The starting design is a helical minibinder of 74 residues. It rests its second and third helices against the strands and loops of its target, a Thoeris anti-defense 2-like domain-containing protein from Lactobacillaceae.

The target's sequence is: MTFEQALSLLKQGKKLVRQNWSGSEEYILLIAQPKFAGQPVNPYFLIKTAEAPAWSMFQPTTCDLLATDWIEVDEQ

The starting binder's sequence is: SEMERRQIAELEQLLREAKALREEVKDAPSLADEVDPIIRMIEHSIKERSGLVQSFMDATNLMDFIREQYAAEQ

Computed backbone of the complex, before any changes:
Amino acid sequence: MTFEQALSLLKQGKKLVRQNWSGSEEYILLIAQPKFAGQPVNPYFLIKTAEAPAWSMFQPTTCDLLATDWIEVDEQ
Amino acid sequence: SEMERRQIAELEQLLREAKALREEVKDAPSLADEVDPIIRMIEHSIKERSGLVQSFMDATNLMDFIREQYAAEQ
């Protein structure tokens, strides 16, 4: 799916990953209503990886934004 | 530093809360398993004395994300 479609699912709390990611990347999440010290802050993405650190901030590249190989991940 | 000690103490408390969350959501095994990488992130940040503020923010928000998913499954 396109990133536009993936973003709609991310806003629903779904987990998304690029199909062509062959490294330690497991999926990304959107933190839609983040807080810091009790104060709302701007939404941001986190990426889960199999390596340390297990979570880190995710900044989409232009390639990620234009990609069509986004897929939904179900870790259930 | 005194700032660093406070940040580590806050992360140690958050680590206890993450472990308690894992037990709280134990009847949803896939959500309980998702707490484990949050615990590892907190432990790594404490051990390396790095990313203390960012790890606290990210862990707090991820734990809230899991609480919301768990509540939606009830």
């Amino acid at each position: 799916m396109t990133f536009e479609q993936a973003l709609s699912l991310l806003k629903q709390g779904k987990k998304l990953v690029r199909q062509n990611w062959s490294g330690s990347e497991e999926y990304i999440l959107l933190i839609a209503q983040p807080k810091f010290a009790g104060q709302p802050v701007n939404p941001y993405f986190l990426i889960k990886t199999a390596e340390a650190p297990a979570w880190s901030m995710f900044q989409p590249t232009t390639c990620d934004l234009l990609a069509t190989d986004w897929i939904e991940v179900d870790e259930q | 530093s005194e700032m660093e000690r406070r940040q580590i103490a806050e992360l140690e408390q958050l680590l206890r809360e993450a472990k308690a969350l894992r037990e709280e959501v134990k009847d949803a095994p896939s959500l309980a398993d998702e707490v484990d990488p949050i615990i590892r992130m907190i432990e790594h940040s404490i051990k390396e004395r790095s990313g203390l503020v960012q790890s606290f923010m990210d862990a707090t928000n991820l734990m809230d994300f899991i609480r919301e998913q768990y509540a939606a499954e009830q």

From helix 2, the binder's Glu34, Pro37, Met41 and His44 reach target Lys15, Lys48, Trp55 and Ala52, respectively. Helix 3 covers a largely nonpolar surface, with Met57, Asp58, Asn61, Leu62 and Phe65 lying across target Leu29, Ile31, Phe36, Tyr44 and Leu46. Every structure and outcome here comes from a prediction and its score, with nothing measured at the bench. At each step we compare one mutation with the working design, the best one so far.

We begin with Glu34Asp. The binder's glutamate forms a salt bridge with target Lys15 and lies near the like charge of target Glu75. The prediction is essentially unchanged, so we keep glutamate. Aspartate has the same two charged neighbors, and shortening the side chain seems to make little difference in this setting.

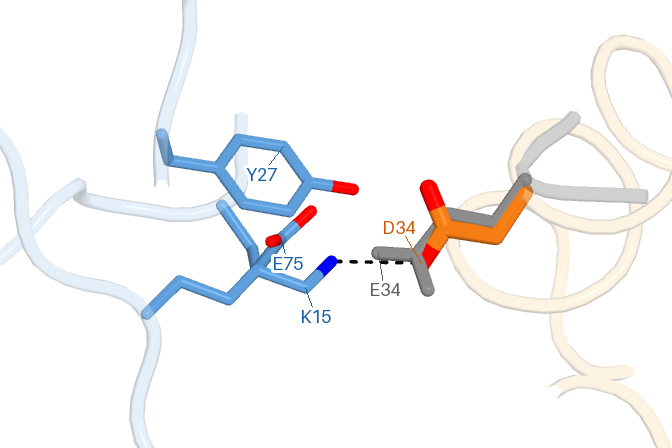
Glu34Asp, with the old side chain in gray, the new one in orange, and target Lys15, Tyr27 and Glu75 in blue. The close-ups each come from a single predicted structure, whose polar contacts are dashed; the description keeps to bonds found in a majority of the models.

On helix 3, Asp58Ile replaces an aspartate that hydrogen-bonds to target Tyr44 and rests against both that residue and Leu46. The two designs come out about level, and aspartate stays. Isoleucine touches target Leu46 and Ser56, so nonpolar contact may make up for the missing hydrogen bond.

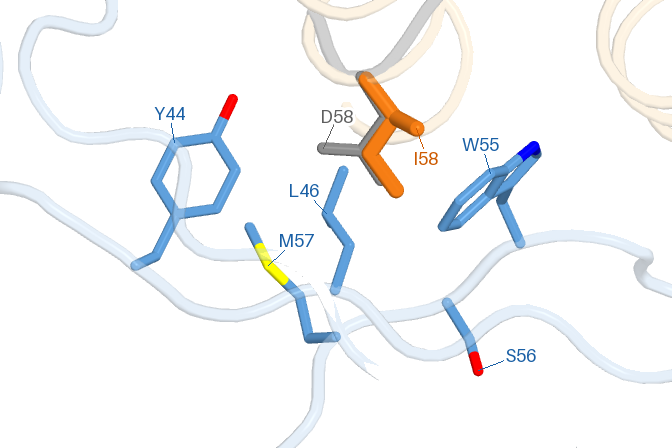
Asp58Ile beside target Tyr44, Leu46 and Ser56.

Next is Asn61Tyr. This asparagine sits against target Ile31 and Pro34 and hydrogen-bonds to the backbone of Lys35. The variant is a poorer predicted binder. It cannot be placed reliably on the target, so we can only suppose that the ring is too bulky for the site.

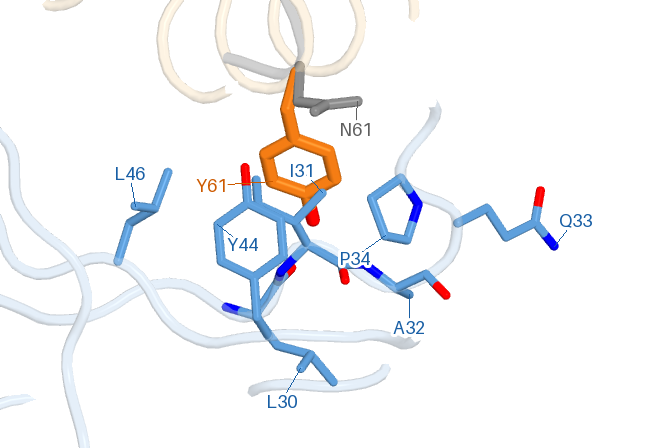
Asn61Tyr, overlaid on the working design's pose, with target Ile31, Pro34 and Tyr44.

Met57Leu changes the binder methionine that lies against target Phe36 and Tyr44. Predicted affinity falls, and the binder's position becomes uncertain. Perhaps a flexible, unbranched chain fits these two aromatic rings in a way that leucine cannot.

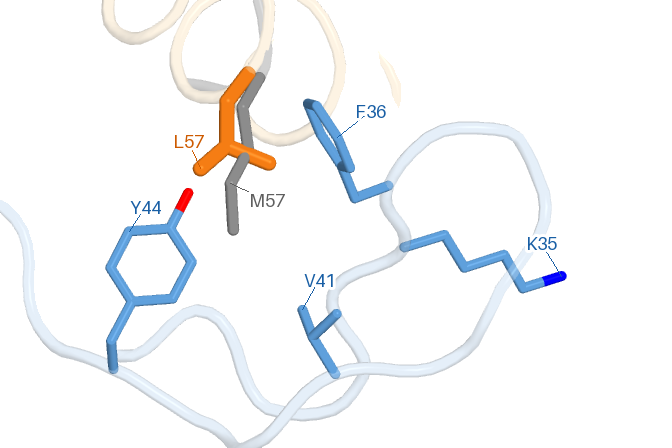
Met57Leu near target Phe36, Val41 and Tyr44.

Back on helix 2, Pro37Gly removes a proline that touches target Lys48. This comes out far ahead in the prediction and becomes the working design. Glycine itself only grazes target Ala54 and Trp55, but its neighbors gain contacts. Binder Glu34 now hydrogen-bonds to target Tyr27, and binder Asp33 forms a salt bridge with target Lys48, although it also nears the like charge of target Glu26. Proline is rigid and interrupts helical hydrogen bonding, so removing it plausibly lets this stretch settle closer.

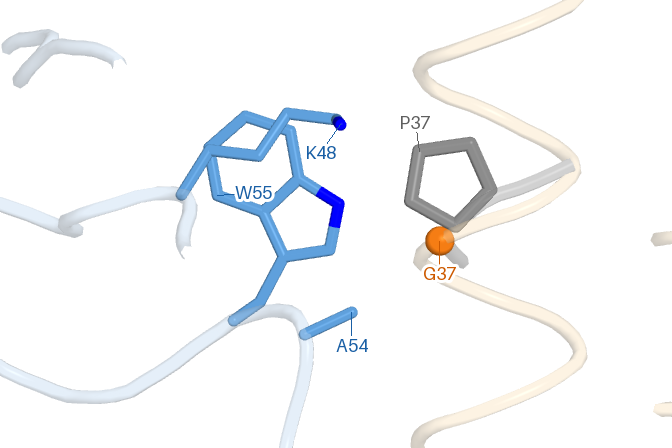
Pro37Gly with target Lys48, Ala54 and Trp55.

With Gly37 in place, we try Leu62Phe. The leucine sits on a hydrophobic patch formed by target Leu29, Leu46 and Trp55. The mutation is predicted to destabilize the complex severely. No dependable arrangement emerges, and a likely explanation is that the patch lacks room for a phenyl ring.

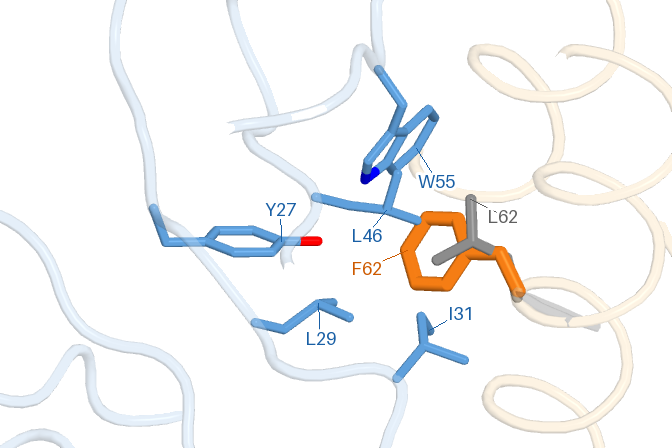
Leu62Phe among target Leu29, Leu46 and Trp55.

Asn61Thr puts a smaller polar residue where asparagine meets target Ile31, Pro34 and the Lys35 backbone. It is far inferior by the score, with no well-defined placement. Threonine can form hydrogen bonds, but its hydroxyl sits closer to the helix and may fall short of the target backbone.

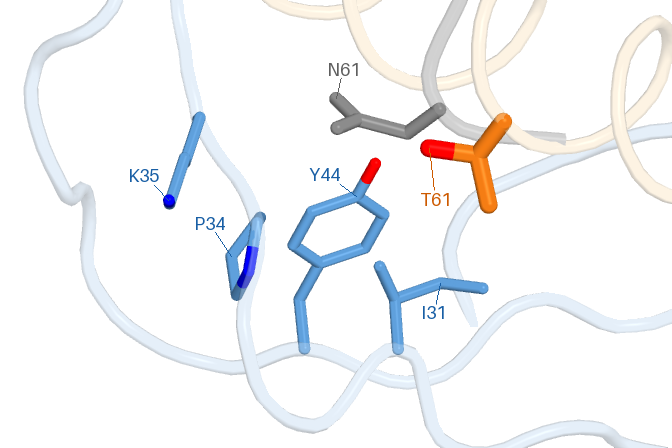
Asn61Thr beside target Ile31, Pro34 and Lys35.

Asn61Asp keeps the shape that rests on target Ile31 and Pro34 but trades the amide for a carboxylate. Predicted affinity drops sharply, and again the complex is uncertain. Charged aspartate has no side-chain hydrogen to donate, which suggests that the bond to the target's Lys35 backbone needs a donor.

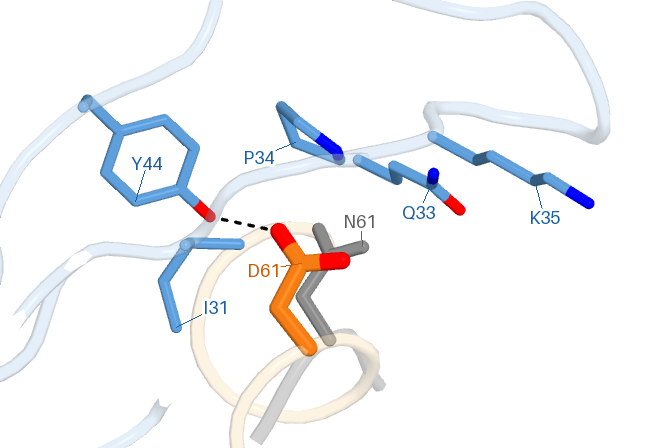
Asn61Asp with target Ile31, Pro34, Lys35 and Tyr44.

Met57Tyr offers an aromatic ring in place of the binder methionine on target Phe36 and Tyr44. The variant comes out behind in the prediction. Tyrosine keeps both partners and adds target Lys35 and Val41, but binder Gln54 loses touch with the target's own Met57. The larger ring may nudge the helix, offsetting whatever the extra contacts provide.

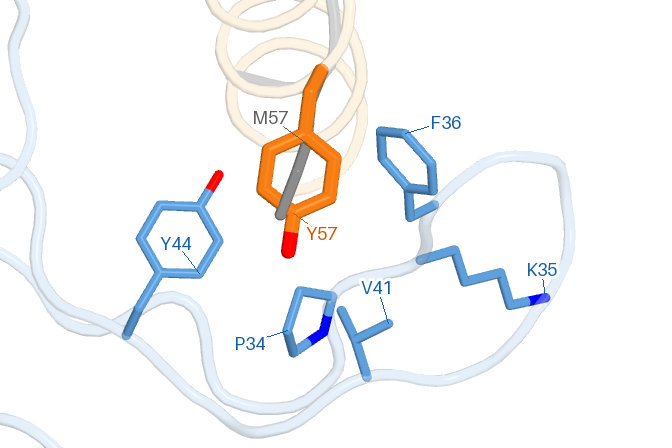
Met57Tyr near target Lys35, Phe36, Val41 and Tyr44.

Now we return to Glu34Asp, this time alongside Gly37. Here the glutamate pairs with target Lys15, hydrogen-bonds to Tyr27, leans on Tyr27, Lys48 and Trp55, and has a backbone hydrogen bond with Trp55. Predicted affinity rises substantially, and we carry Asp34 forward. Aspartate keeps the hydrogen bonds and forms salt bridges with both target lysines. Binder Asp33 exchanges its salt bridge with Lys48 for a backbone hydrogen bond and escapes target Glu26, while binder Arg40 no longer lies near the like charge of Lys48. Binder Asn61 also gains a hydrogen bond to target Tyr44. Since this mutation was neutral beside Pro37, the shorter acid probably pays off only once the helix can sit closer.

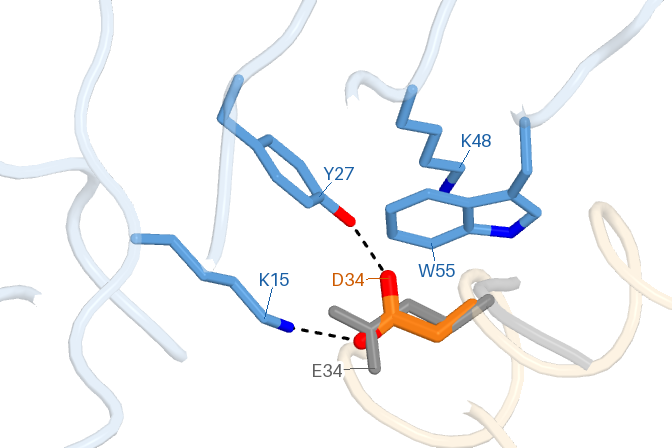
Glu34Asp with target Lys15, Tyr27, Lys48 and Trp55.

At the same position, Asp34Trp puts a large aromatic group in place of the acid that links target Lys15, Lys48, Tyr27 and Trp55. The result is a much poorer predicted binder, with no trustworthy pose. Tryptophan cannot form either salt bridge, and its bulk probably adds to the cost.

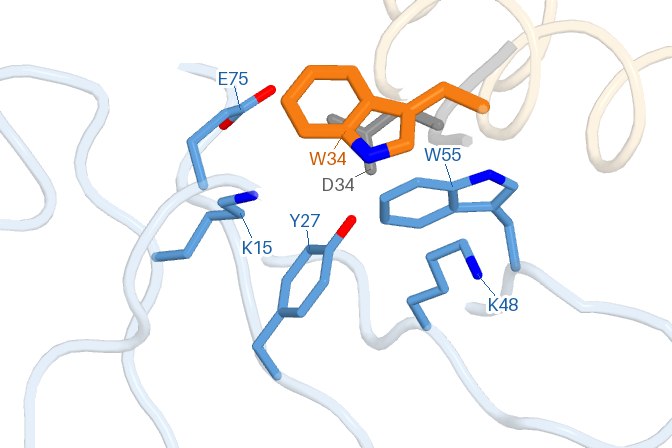
Asp34Trp among target Lys15, Tyr27, Lys48 and Trp55.

Leu62Ile swaps in an isomer of the leucine that touches target Leu29, Leu46 and Trp55. It comes out far behind in the prediction. Isoleucine still meets Leu46 and Trp55 but misses Leu29. With size and hydrophobicity nearly unchanged, the position of the branch appears to be what matters.

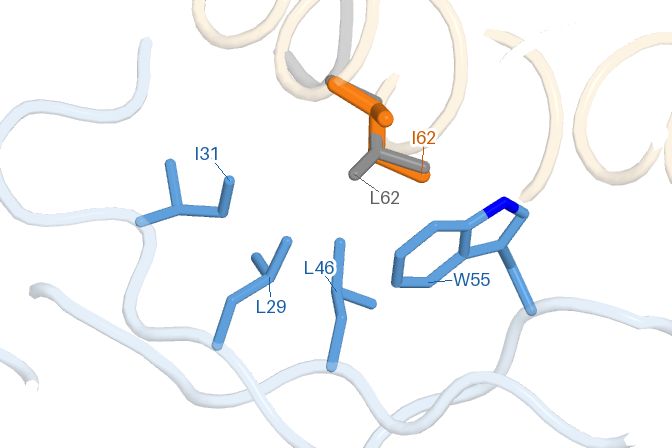
Leu62Ile beside target Leu29, Leu46 and Trp55.

Farther along helix 3, Gln69Tyr changes a residue that only brushes target Gly13. Predicted affinity falls steeply. Tyrosine lies against target Glu75 instead, a change that does not readily explain so large an effect.

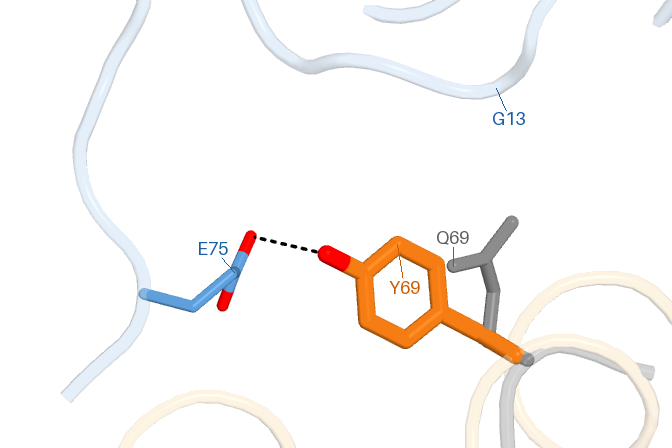
Gln69Tyr with target Gly13 and Glu75.

Asn61Leu brings a nonpolar side chain to a position where asparagine now touches target Ile31 and Pro34 and hydrogen-bonds to Tyr44 and the Lys35 backbone. This is predicted to destabilize the complex greatly. Leucine contacts only Tyr44, and the binder shifts. Its Phe56 and Thr60 take over from Val53 on target Phe36, while its Ser30 and Arg40 lose target Glu75 and Ala54, respectively. The asparagine may therefore help hold the whole binder in register.

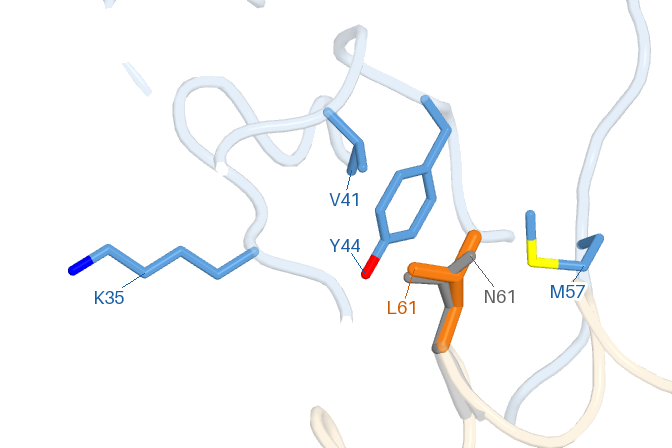
Asn61Leu, with the earlier binder overlaid on the new pose, near target Lys35, Val41 and Tyr44.

Leu62Gln makes the opposite kind of exchange, placing an amide where leucine meets target Leu29, Leu46 and Trp55. The variant is far inferior by the score and finds no reliable position. Burying a polar group on this patch would probably cost it its water without supplying good partners in return.

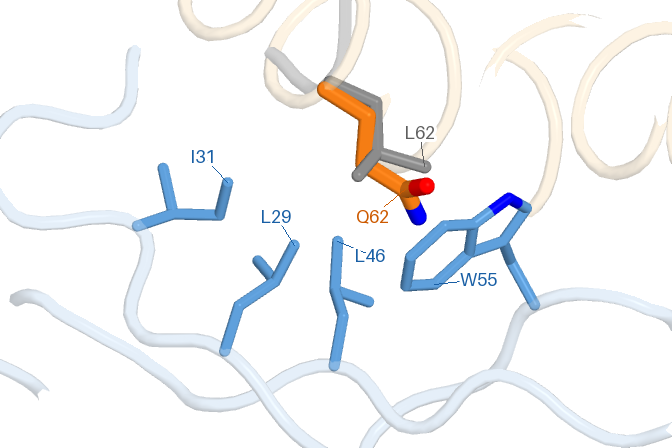
Leu62Gln, overlaid on the working design's pose, with target Leu29, Leu46 and Trp55.

The next step, Arg40Asn, shortens a helix 2 side chain that rests on target Ala54. This is a better predicted binder, so Asn40 joins Gly37 and Asp34 in the working design. Asparagine touches target Ala52 and Ala54 and hydrogen-bonds to the Ala54 backbone. Binder Met41 and His44 both gain contact with target Pro53, and binder Gln69 bonds to the backbone of target Gly13, although Asn61 gives up its bond to target Tyr44. The short amide seems to draw helix 2 snugly against the target loop.

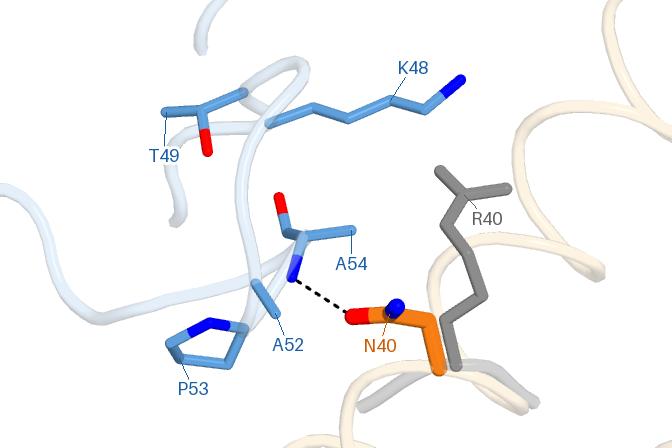
Arg40Asn beside target Ala52, Pro53 and Ala54.

In this new setting we revisit Asn61Asp, with the asparagine still engaging target Ile31, Pro34 and the Lys35 backbone. The variant comes out far behind in the prediction. Aspartate retains Ile31 and Pro34, and it both touches and hydrogen-bonds to target Tyr44. The Lys35 bond is gone, however, and binder Asp58 no longer leans on Tyr44. Apparently a bond to the tyrosine cannot stand in for the one to the backbone.

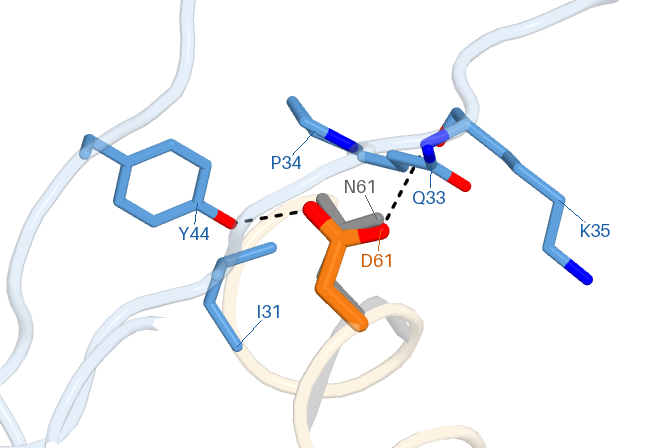
Asn61Asp near target Ile31, Pro34, Lys35 and Tyr44.

His44Ala trims away the binder ring that covers target Ala52 and Pro53. Predicted affinity falls. Alanine makes no lasting contact with the target, and although binder Asn61 regains its bond to target Tyr44, that seems too little to compensate for uncovering the loop.

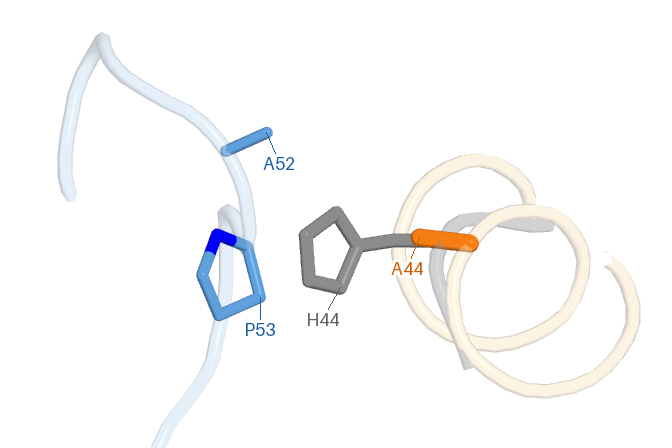
His44Ala with target Ala52 and Pro53.

One helical turn away, Met41Tyr replaces the methionine lying against target Pro53 and Trp55. It is inferior by the score, so methionine stays. Tyrosine touches the same two residues, which leaves the cause unclear, though a rigid ring may fit them less comfortably.

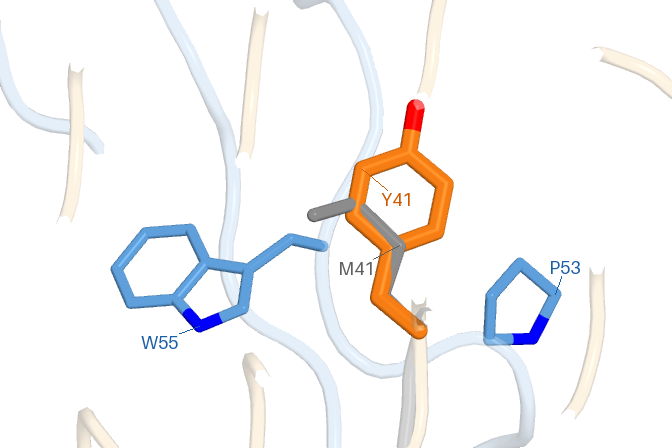
Met41Tyr beside target Pro53 and Trp55.

The best design in the series is therefore Glu34Asp/Pro37Gly/Arg40Asn, a far better predicted binder than the start, with a confidently modelled interface.

Its sequence is: SEMERRQIAELEQLLREAKALREEVKDAPSLADDVDGIINMIEHSIKERSGLVQSFMDATNLMDFIREQYAAEQ

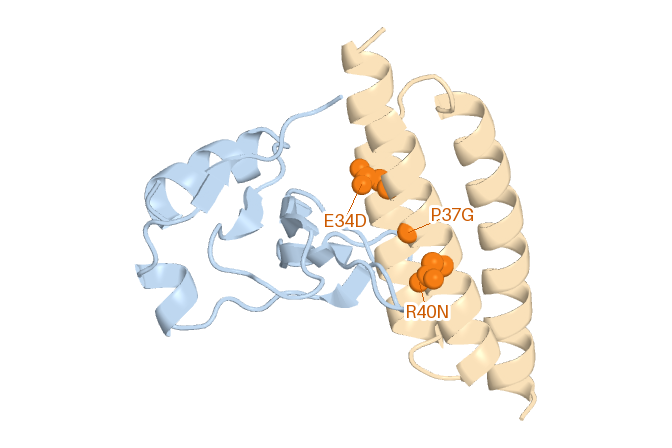
The whole final complex, with the target in pale blue, the binder in pale orange, and the side chains changed by Glu34Asp/Pro37Gly/Arg40Asn as orange spheres.

So what does this target want from a binder? On helix 2, the predictions favor small residues that seem to allow a close approach. Glycine is preferred to proline at position 37, and with it comes a preference for aspartate at 34, pairing with target Lys15 and Lys48. Asparagine at 40 bonds to the backbone of the target's Ala52 to Ala54 loop, while methionine at 41 and histidine at 44 cover that loop and Trp55.

On helix 3, the predictions favor a precise fit. Position 61 wants an asparagine that can reach the target's Lys35 backbone, and position 62 wants a leucine spanning target Leu29, Leu46 and Trp55. Methionine at 57 suits target Phe36 and Tyr44, glutamine is preferred to tyrosine at 69, and position 58 accepts either aspartate or isoleucine.

The predictions argue against introducing aromatic rings at binder positions 34, 41, 57, 61, 62 and 69, against cutting His44 back to alanine, and against a polar residue at 62. They also warn against trusting a close resemblance: aspartate for Asn61 and isoleucine for Leu62 look like modest changes, yet each costs a great deal of predicted affinity.